# Nanobody substitutions against a bacterial zinc-finger protein

The target is a bacterial transcription factor zinc-finger domain-containing protein: MIPVCPKCDVPLLILRFQEVEVDYCDRCRGLWLDAGEIEELLGPQRDDMLVRALNQPAEARPTRYLCPRCDQPLHEIPVLDVKLDRCPTGHGLWFDDGELRRVLARGGAQESVAYLNALFGKT

The starting nanobody, numbered sequentially rather than by an antibody scheme: QVQLQESGGGLVQPGGSLRLSCSASGSISGFDLMGWYRQALGKQRELVANIFLLNIEAYIDSVKGRFTISRDNAKNMVYLQMNSLKPEDTAVYFCNAVKDISRRGDPEYQYWGQGTQVTVSS

Computed backbone of the complex, before any changes:
């Protein structure tokens, strides 16, 4: 099954981000990260509070957007000042345009932020 | 204004390899995005791979693990290493460049090569 963008319903591109492979929508600039990949981008000295927020217990806040791995509705979770979309069965996270950059910047992951600027341009 | 020229195409058997090269007439270090597209007979041109600043690579699913895009700014070259070639990879391959990624949707800000034929056939 070829993964598709939850928002645009077009095939996702496979983006090599140093040692991490993520799925990218060229139409809306959203990103899908499989479970565990956000921790890799944050790095070995990642903030435990941020990681716990990213992995917070499930609450039923379904959206109309589907998980690229299993087609179940993604659920909204609040992280910092943004609302991310999470697969309820733990496949990963969807970030709308700009959201991953904000999370990584708040987490102090400057190298990863520089890579996002190369992908999207500086804000 | 930059001119792009592809080379390295040819006839190859299934499972074989080719390396495509794209030569630029000017510096590519100022370009945000370089890429390879392909067009099979009777089909629409499709993206194959992109390379962004900091050498971030993107691929369509059907070529991931078989194709590798790279660039050499000192030589003003972009490459596409194609391994494990299949008949469905048969197409004309075009080099593409975008100077400002914020304007990538505007055809007037894109530069295209003339294309090089790749044919995968027994």

Every structure and outcome here is a computed prediction, and none is measured.

## 1. A58L

Q: True or false: A58L, in the binder's CDR2, barely changes predicted binding.

A: False; it improves greatly. A58 touches only target L15, whereas leucine reaches L13, L15 and Y24. Binder L47, L53 and I56 each lose a contact, but filling this hydrophobic patch apparently outweighs that. This variant becomes the baseline.

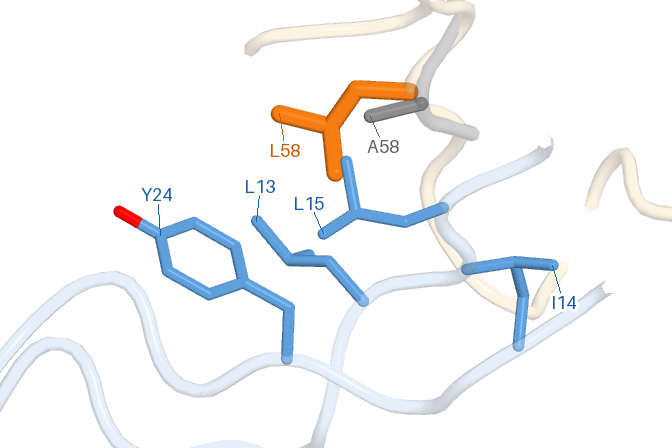
A58L beside target L13, I14, L15 and Y24, with the old side chain gray, the new one orange and target residues blue. Dashes in these pictures mark polar contacts in a single prediction; the description keeps to bonds found in a majority of the models.

## 2. L53G

Q: What would you expect L53G, in CDR2, to do to binding?

A: It is predicted to weaken it sharply, and the binder can no longer be placed reliably. L53 only grazes target A118, so lost contact explains little. Glycine may make the loop too flexible. The baseline stands.

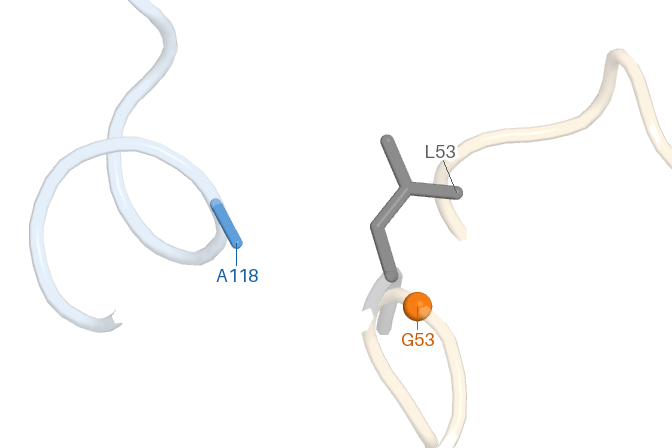
L53G near target A118, with the variant laid onto the earlier design's pose.

## 3. L53Y, I56W, E57L and Y59F

Q: If the baseline's CDR2 acquires L53Y, I56W, E57L and Y59F, which way does predicted binding move?

A: Far downward, with no convincing arrangement of the complex. In the baseline, L53 brushes target A118, I56 rests against F17 and Y115, E57 forms a salt bridge with R16, and Y59 makes a backbone hydrogen bond to I14. Crowding at 56 or lost charge at 57 could be responsible, but the four effects cannot be separated. None is kept.

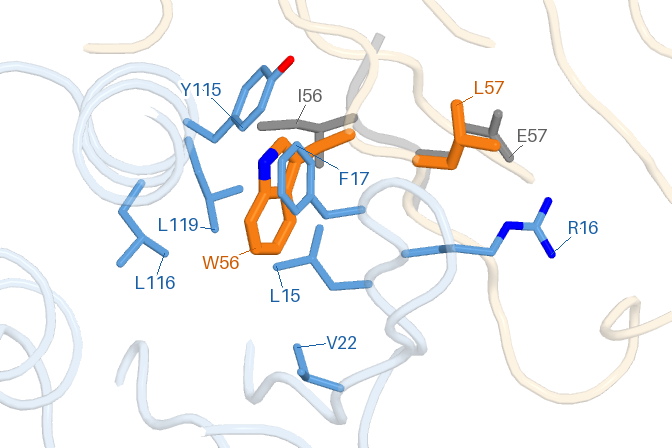
I56W and E57L among target L15, R16, F17, V22, Y115, L116 and L119.

## 4. F52E

Q: Is my colleague right that F52E, in CDR2, lowers predicted binding?

A: Yes, severely. F52 lies against L119 on the target's helix, and with glutamate the binder's position becomes uncertain. A charged group is probably a poor partner for this nonpolar surface. F52 stays.

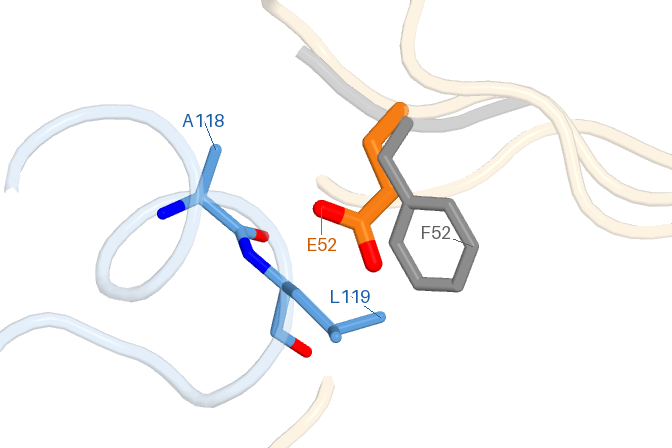
F52E near target A118 and L119, with the variant laid onto the earlier design's pose.

## 5. F52W, L54V, Y59V and I101W

Q: After F52W, L54V and Y59V in CDR2, plus I101W in CDR3, does predicted binding go down?

A: Yes, a long way, and no dependable binding mode emerges. In the baseline, F52 and I101 both touch target L119, L54 covers A114, Y115 and A118, and Y59 bonds to the I14 backbone. Two tryptophans may overcrowd L119, though no single substitution can be blamed. The baseline is unchanged.

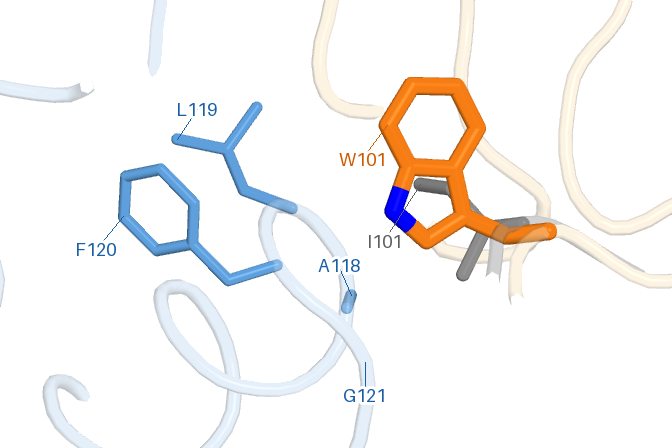
I101W near target A118, L119, F120 and G121, with the variant laid onto the earlier design's pose.

## 6. F52I

Q: True or false: F52I leaves predicted binding much as it is.

A: False; it deteriorates greatly. Isoleucine still touches target L119, but binder L54 loses A114, Y115 and A118. New contacts from binder L53 to target A118 and binder N55 to target Y115 do not compensate. The phenylalanine's shape may help seat the loop against the helix, and it is retained.

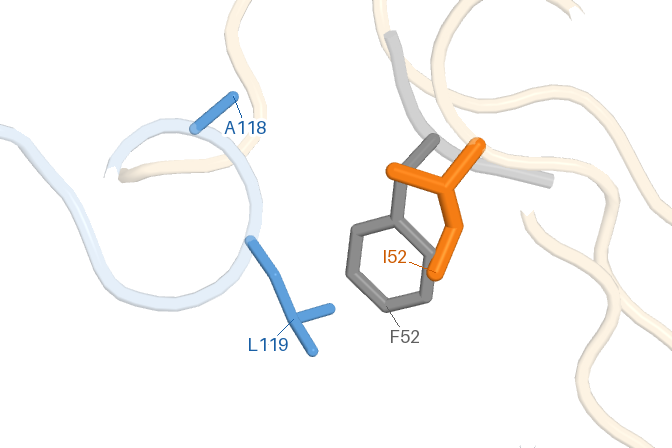
F52I beside target A118 and L119.

## 7. I56F

Q: What effect would you expect from I56F in CDR2?

A: Much weaker predicted binding. I56 fits against target F17 and Y115, while the phenylalanine variant has no well-defined docking position. The space between those rings may be too tight for a third. I56 remains.

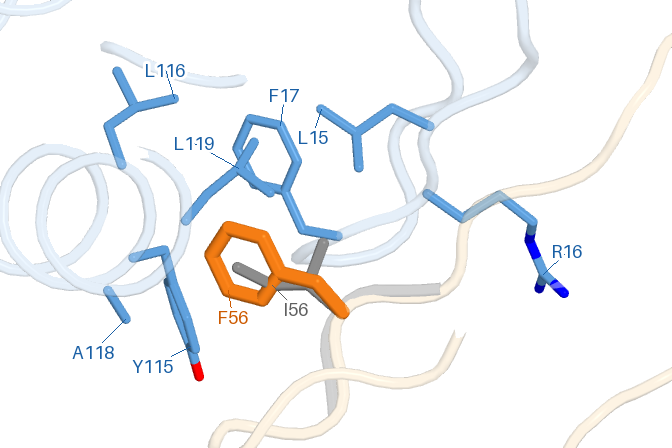
I56F among target L15, R16, F17, Y115, L116, A118 and L119.

## 8. I101V

Q: Suppose the baseline gains I101V in CDR3; where does predicted binding go?

A: Upward. Isoleucine presses on target L119, whereas valine, one carbon smaller, only skims A118, L119, F120 and G121. The contacts do not clearly explain the gain, though less bulk may ease the fit at the helix end. This is the new baseline.

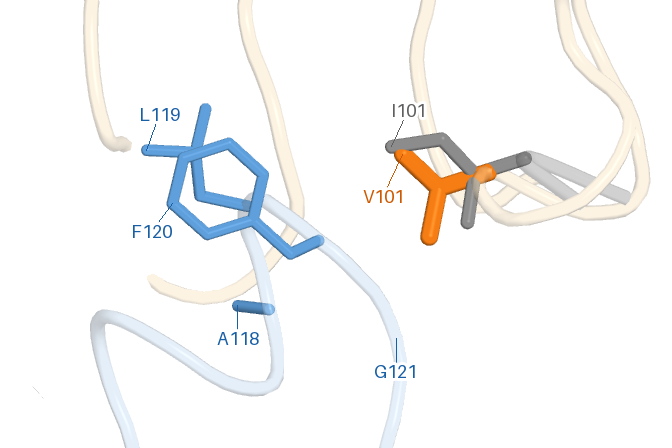
I101V beside target A118, L119, F120 and G121.

## 9. R104W

Q: My colleague expects R104W, in CDR3, to bind more poorly than the baseline. Do the predictions agree?

A: Yes, by a wide margin. R104 hydrogen-bonds to target Y24 and the L119 backbone, despite lying near the like-charged R29. Tryptophan makes no lasting contact, while binder L54 loses target A114 and binder L58 loses target Y24. Arginine's long, polar reach seems important, and it stays.

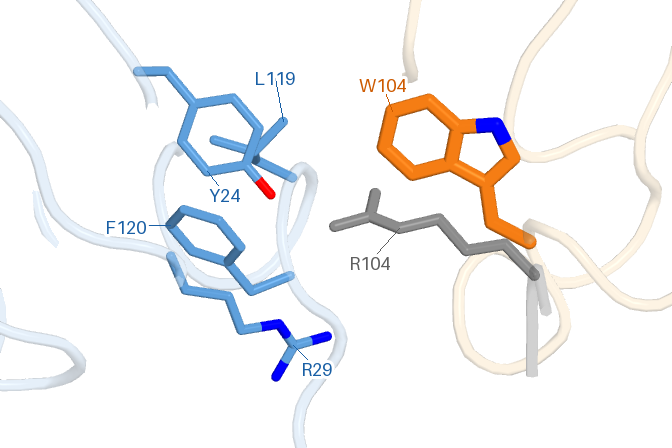
R104W with target Y24, R29, L119 and F120.

## 10. F31L, D32E, L53E and Y59F

Q: With F31L and D32E in CDR1, and L53E and Y59F in CDR2, does predicted binding fall?

A: No, it rises. Positions 31 and 32 make no consistent target contact before or after, and E53 grazes target A118 as leucine did. F59 keeps the backbone bond to target I14 and adds packing against I14 and R16. Binder R104 also no longer sits close to target R29. The added packing is a plausible cause, but no substitution is isolated. All four join the baseline.

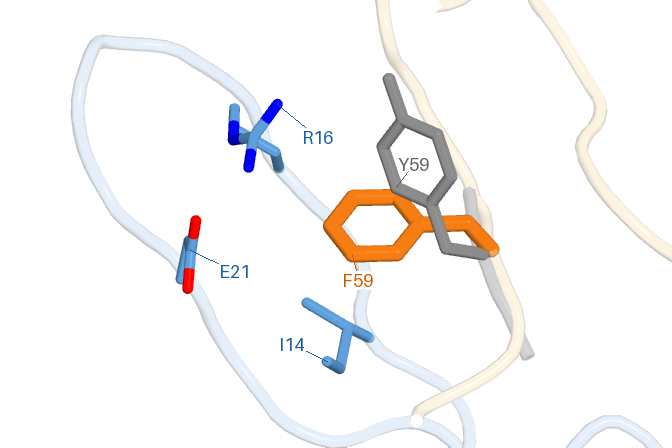
Y59F beside target I14, R16 and E21.

## 11. L58A

Q: True or false: the reversal L58A makes little difference to predicted binding.

A: False; it worsens. Leucine spans target L13, L15 and Y24, but alanine only brushes I14 and L15. Binder L47 regains target L13, which is evidently not enough. This echoes the first variant: the patch seems to need filling, so L58 is kept.

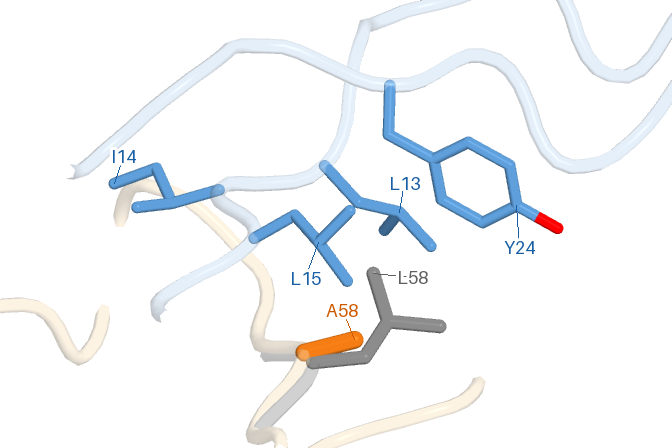
L58A beside target L13, I14, L15 and Y24.

## 12. R104W

Q: What would you expect R104W to do in the present baseline?

A: Predicted binding drops steeply again. Here R104 has a hydrogen bond to target Y24 and a salt bridge to D26. Tryptophan cannot supply the positive charge and holds on to nothing on the target. The baseline keeps arginine.

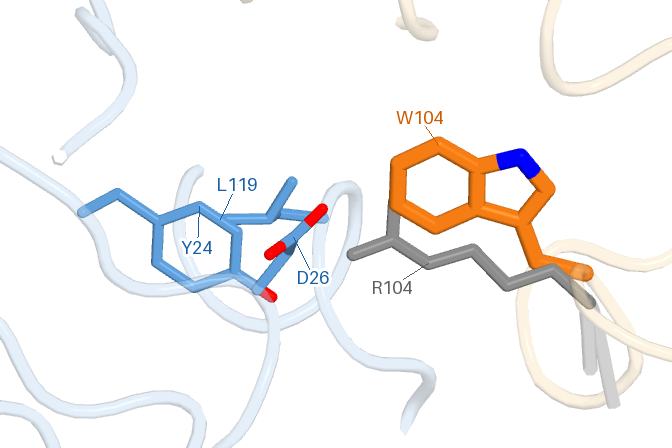
R104W with target Y24, D26 and L119.

## 13. R104Y

Q: If the baseline takes R104Y instead, which way does predicted binding move?

A: Sharply downward. Tyrosine's hydroxyl can form hydrogen bonds, yet it replaces neither link to target Y24 and D26 and finds no other stable partner. Both aromatic results suggest that the site prefers a flexible, positive side chain. The variant is set aside.

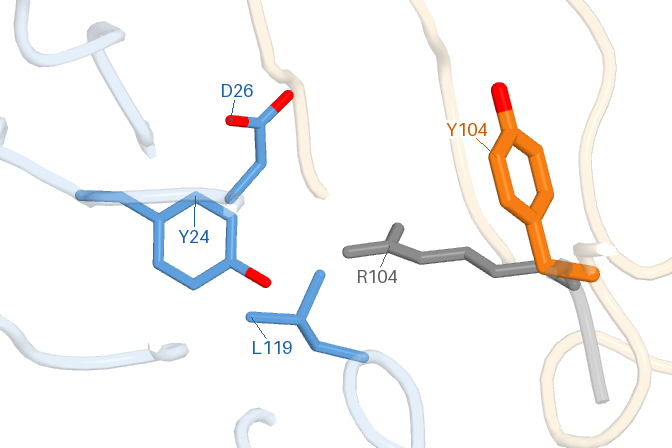
R104Y with target Y24, D26 and L119.

## 14. F59L

Q: Is a colleague right to think that F59L, in CDR2, reduces predicted binding?

A: Yes, it is plainly weaker. Leucine preserves the backbone bond to target I14 and the contact with R16, but stops packing against I14. Binder E57 also loses its packing on target R16. A broad ring probably covers this strand better, and F59 remains.

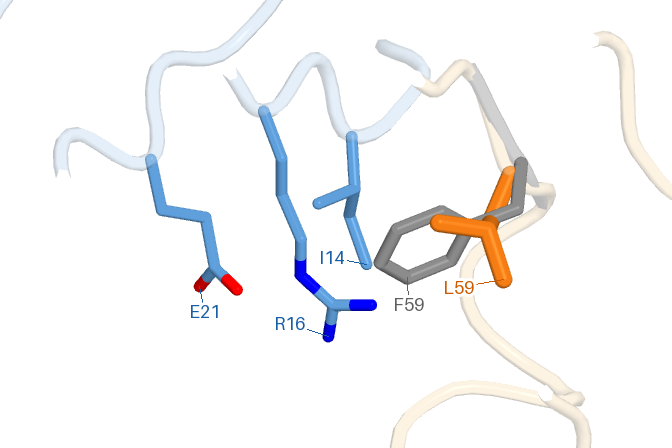
F59L beside target I14, R16 and E21.

## 15. E57Y

Q: After E57Y in CDR2, does predicted binding decline?

A: Yes, heavily. Tyrosine keeps the backbone bond and packing with target R16 but cannot form the salt bridge. Binder I56 also loses target L15, and binder F59 loses R16. The charge pair appears to steady this whole stretch, so the baseline holds.

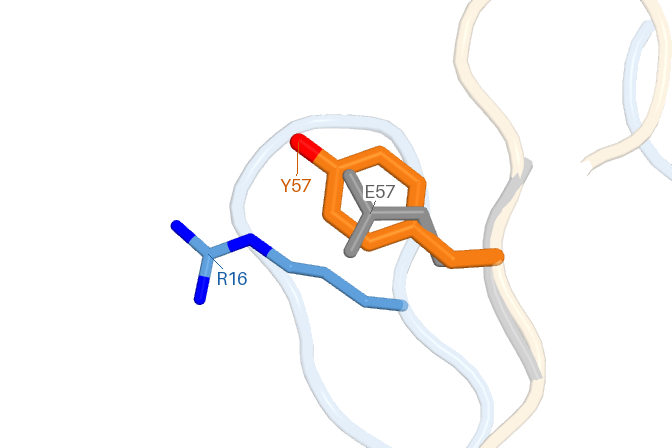
E57Y beside target R16.

## 16. E57R

Q: True or false: E57R has little effect on predicted binding.

A: False; it falls drastically, and the modelled complex becomes unreliable. E57 meets target R16 through backbone, packing and charge. Arginine would put positive against positive, which probably disrupts that pairing. E57 is retained.

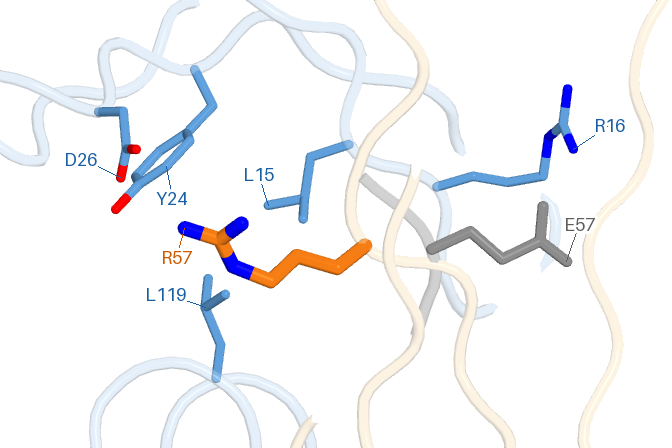
E57R near target L15, R16, Y24, D26 and L119, with the variant laid onto the earlier design's pose.

## The resulting design

The best design is variant 10, carrying F31L, D32E, L53E, A58L, Y59F and I101V. It is predicted to bind far better than the start, with a confidently modelled interface.

Its sequence: QVQLQESGGGLVQPGGSLRLSCSASGSISGLELMGWYRQALGKQRELVANIFELNIELFIDSVKGRFTISRDNAKNMVYLQMNSLKPEDTAVYFCNAVKDVSRRGDPEYQYWGQGTQVTVSS

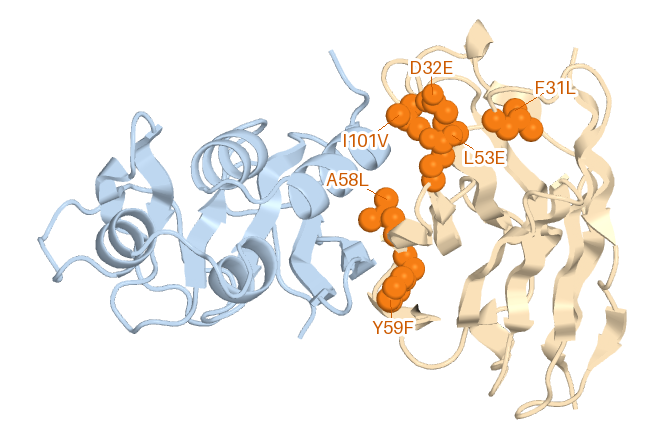
The final complex, with the target pale blue, the binder pale orange and side chains that differ from the start as orange spheres.

## What does this target want from a binder?

Along the target's strands, the predictions favor backbone pairing from binder positions 57 and 59. They favor glutamate at 57 facing R16, leucine at 58 over L13, L15 and Y24, and an aromatic ring at 59 over I14 and R16. The binder's framework extends this surface, though no variant tests it: I60 touches target L13, D61 touches I2 and I14, and K64 pairs with E21.

At the target's helix, the predictions favor closely fitted hydrophobic side chains: binder F52 on L119, L54 on Y115 and A118, and I56 among L15, F17 and Y115. In CDR3, they prefer valine to isoleucine at 101, and arginine at 104 to reach target Y24 and D26.

They argue against glutamate or isoleucine at 52, glycine at 53, a bulky ring at 56, alanine at 58 and leucine at 59, and especially against giving up the charge at 57 or 104.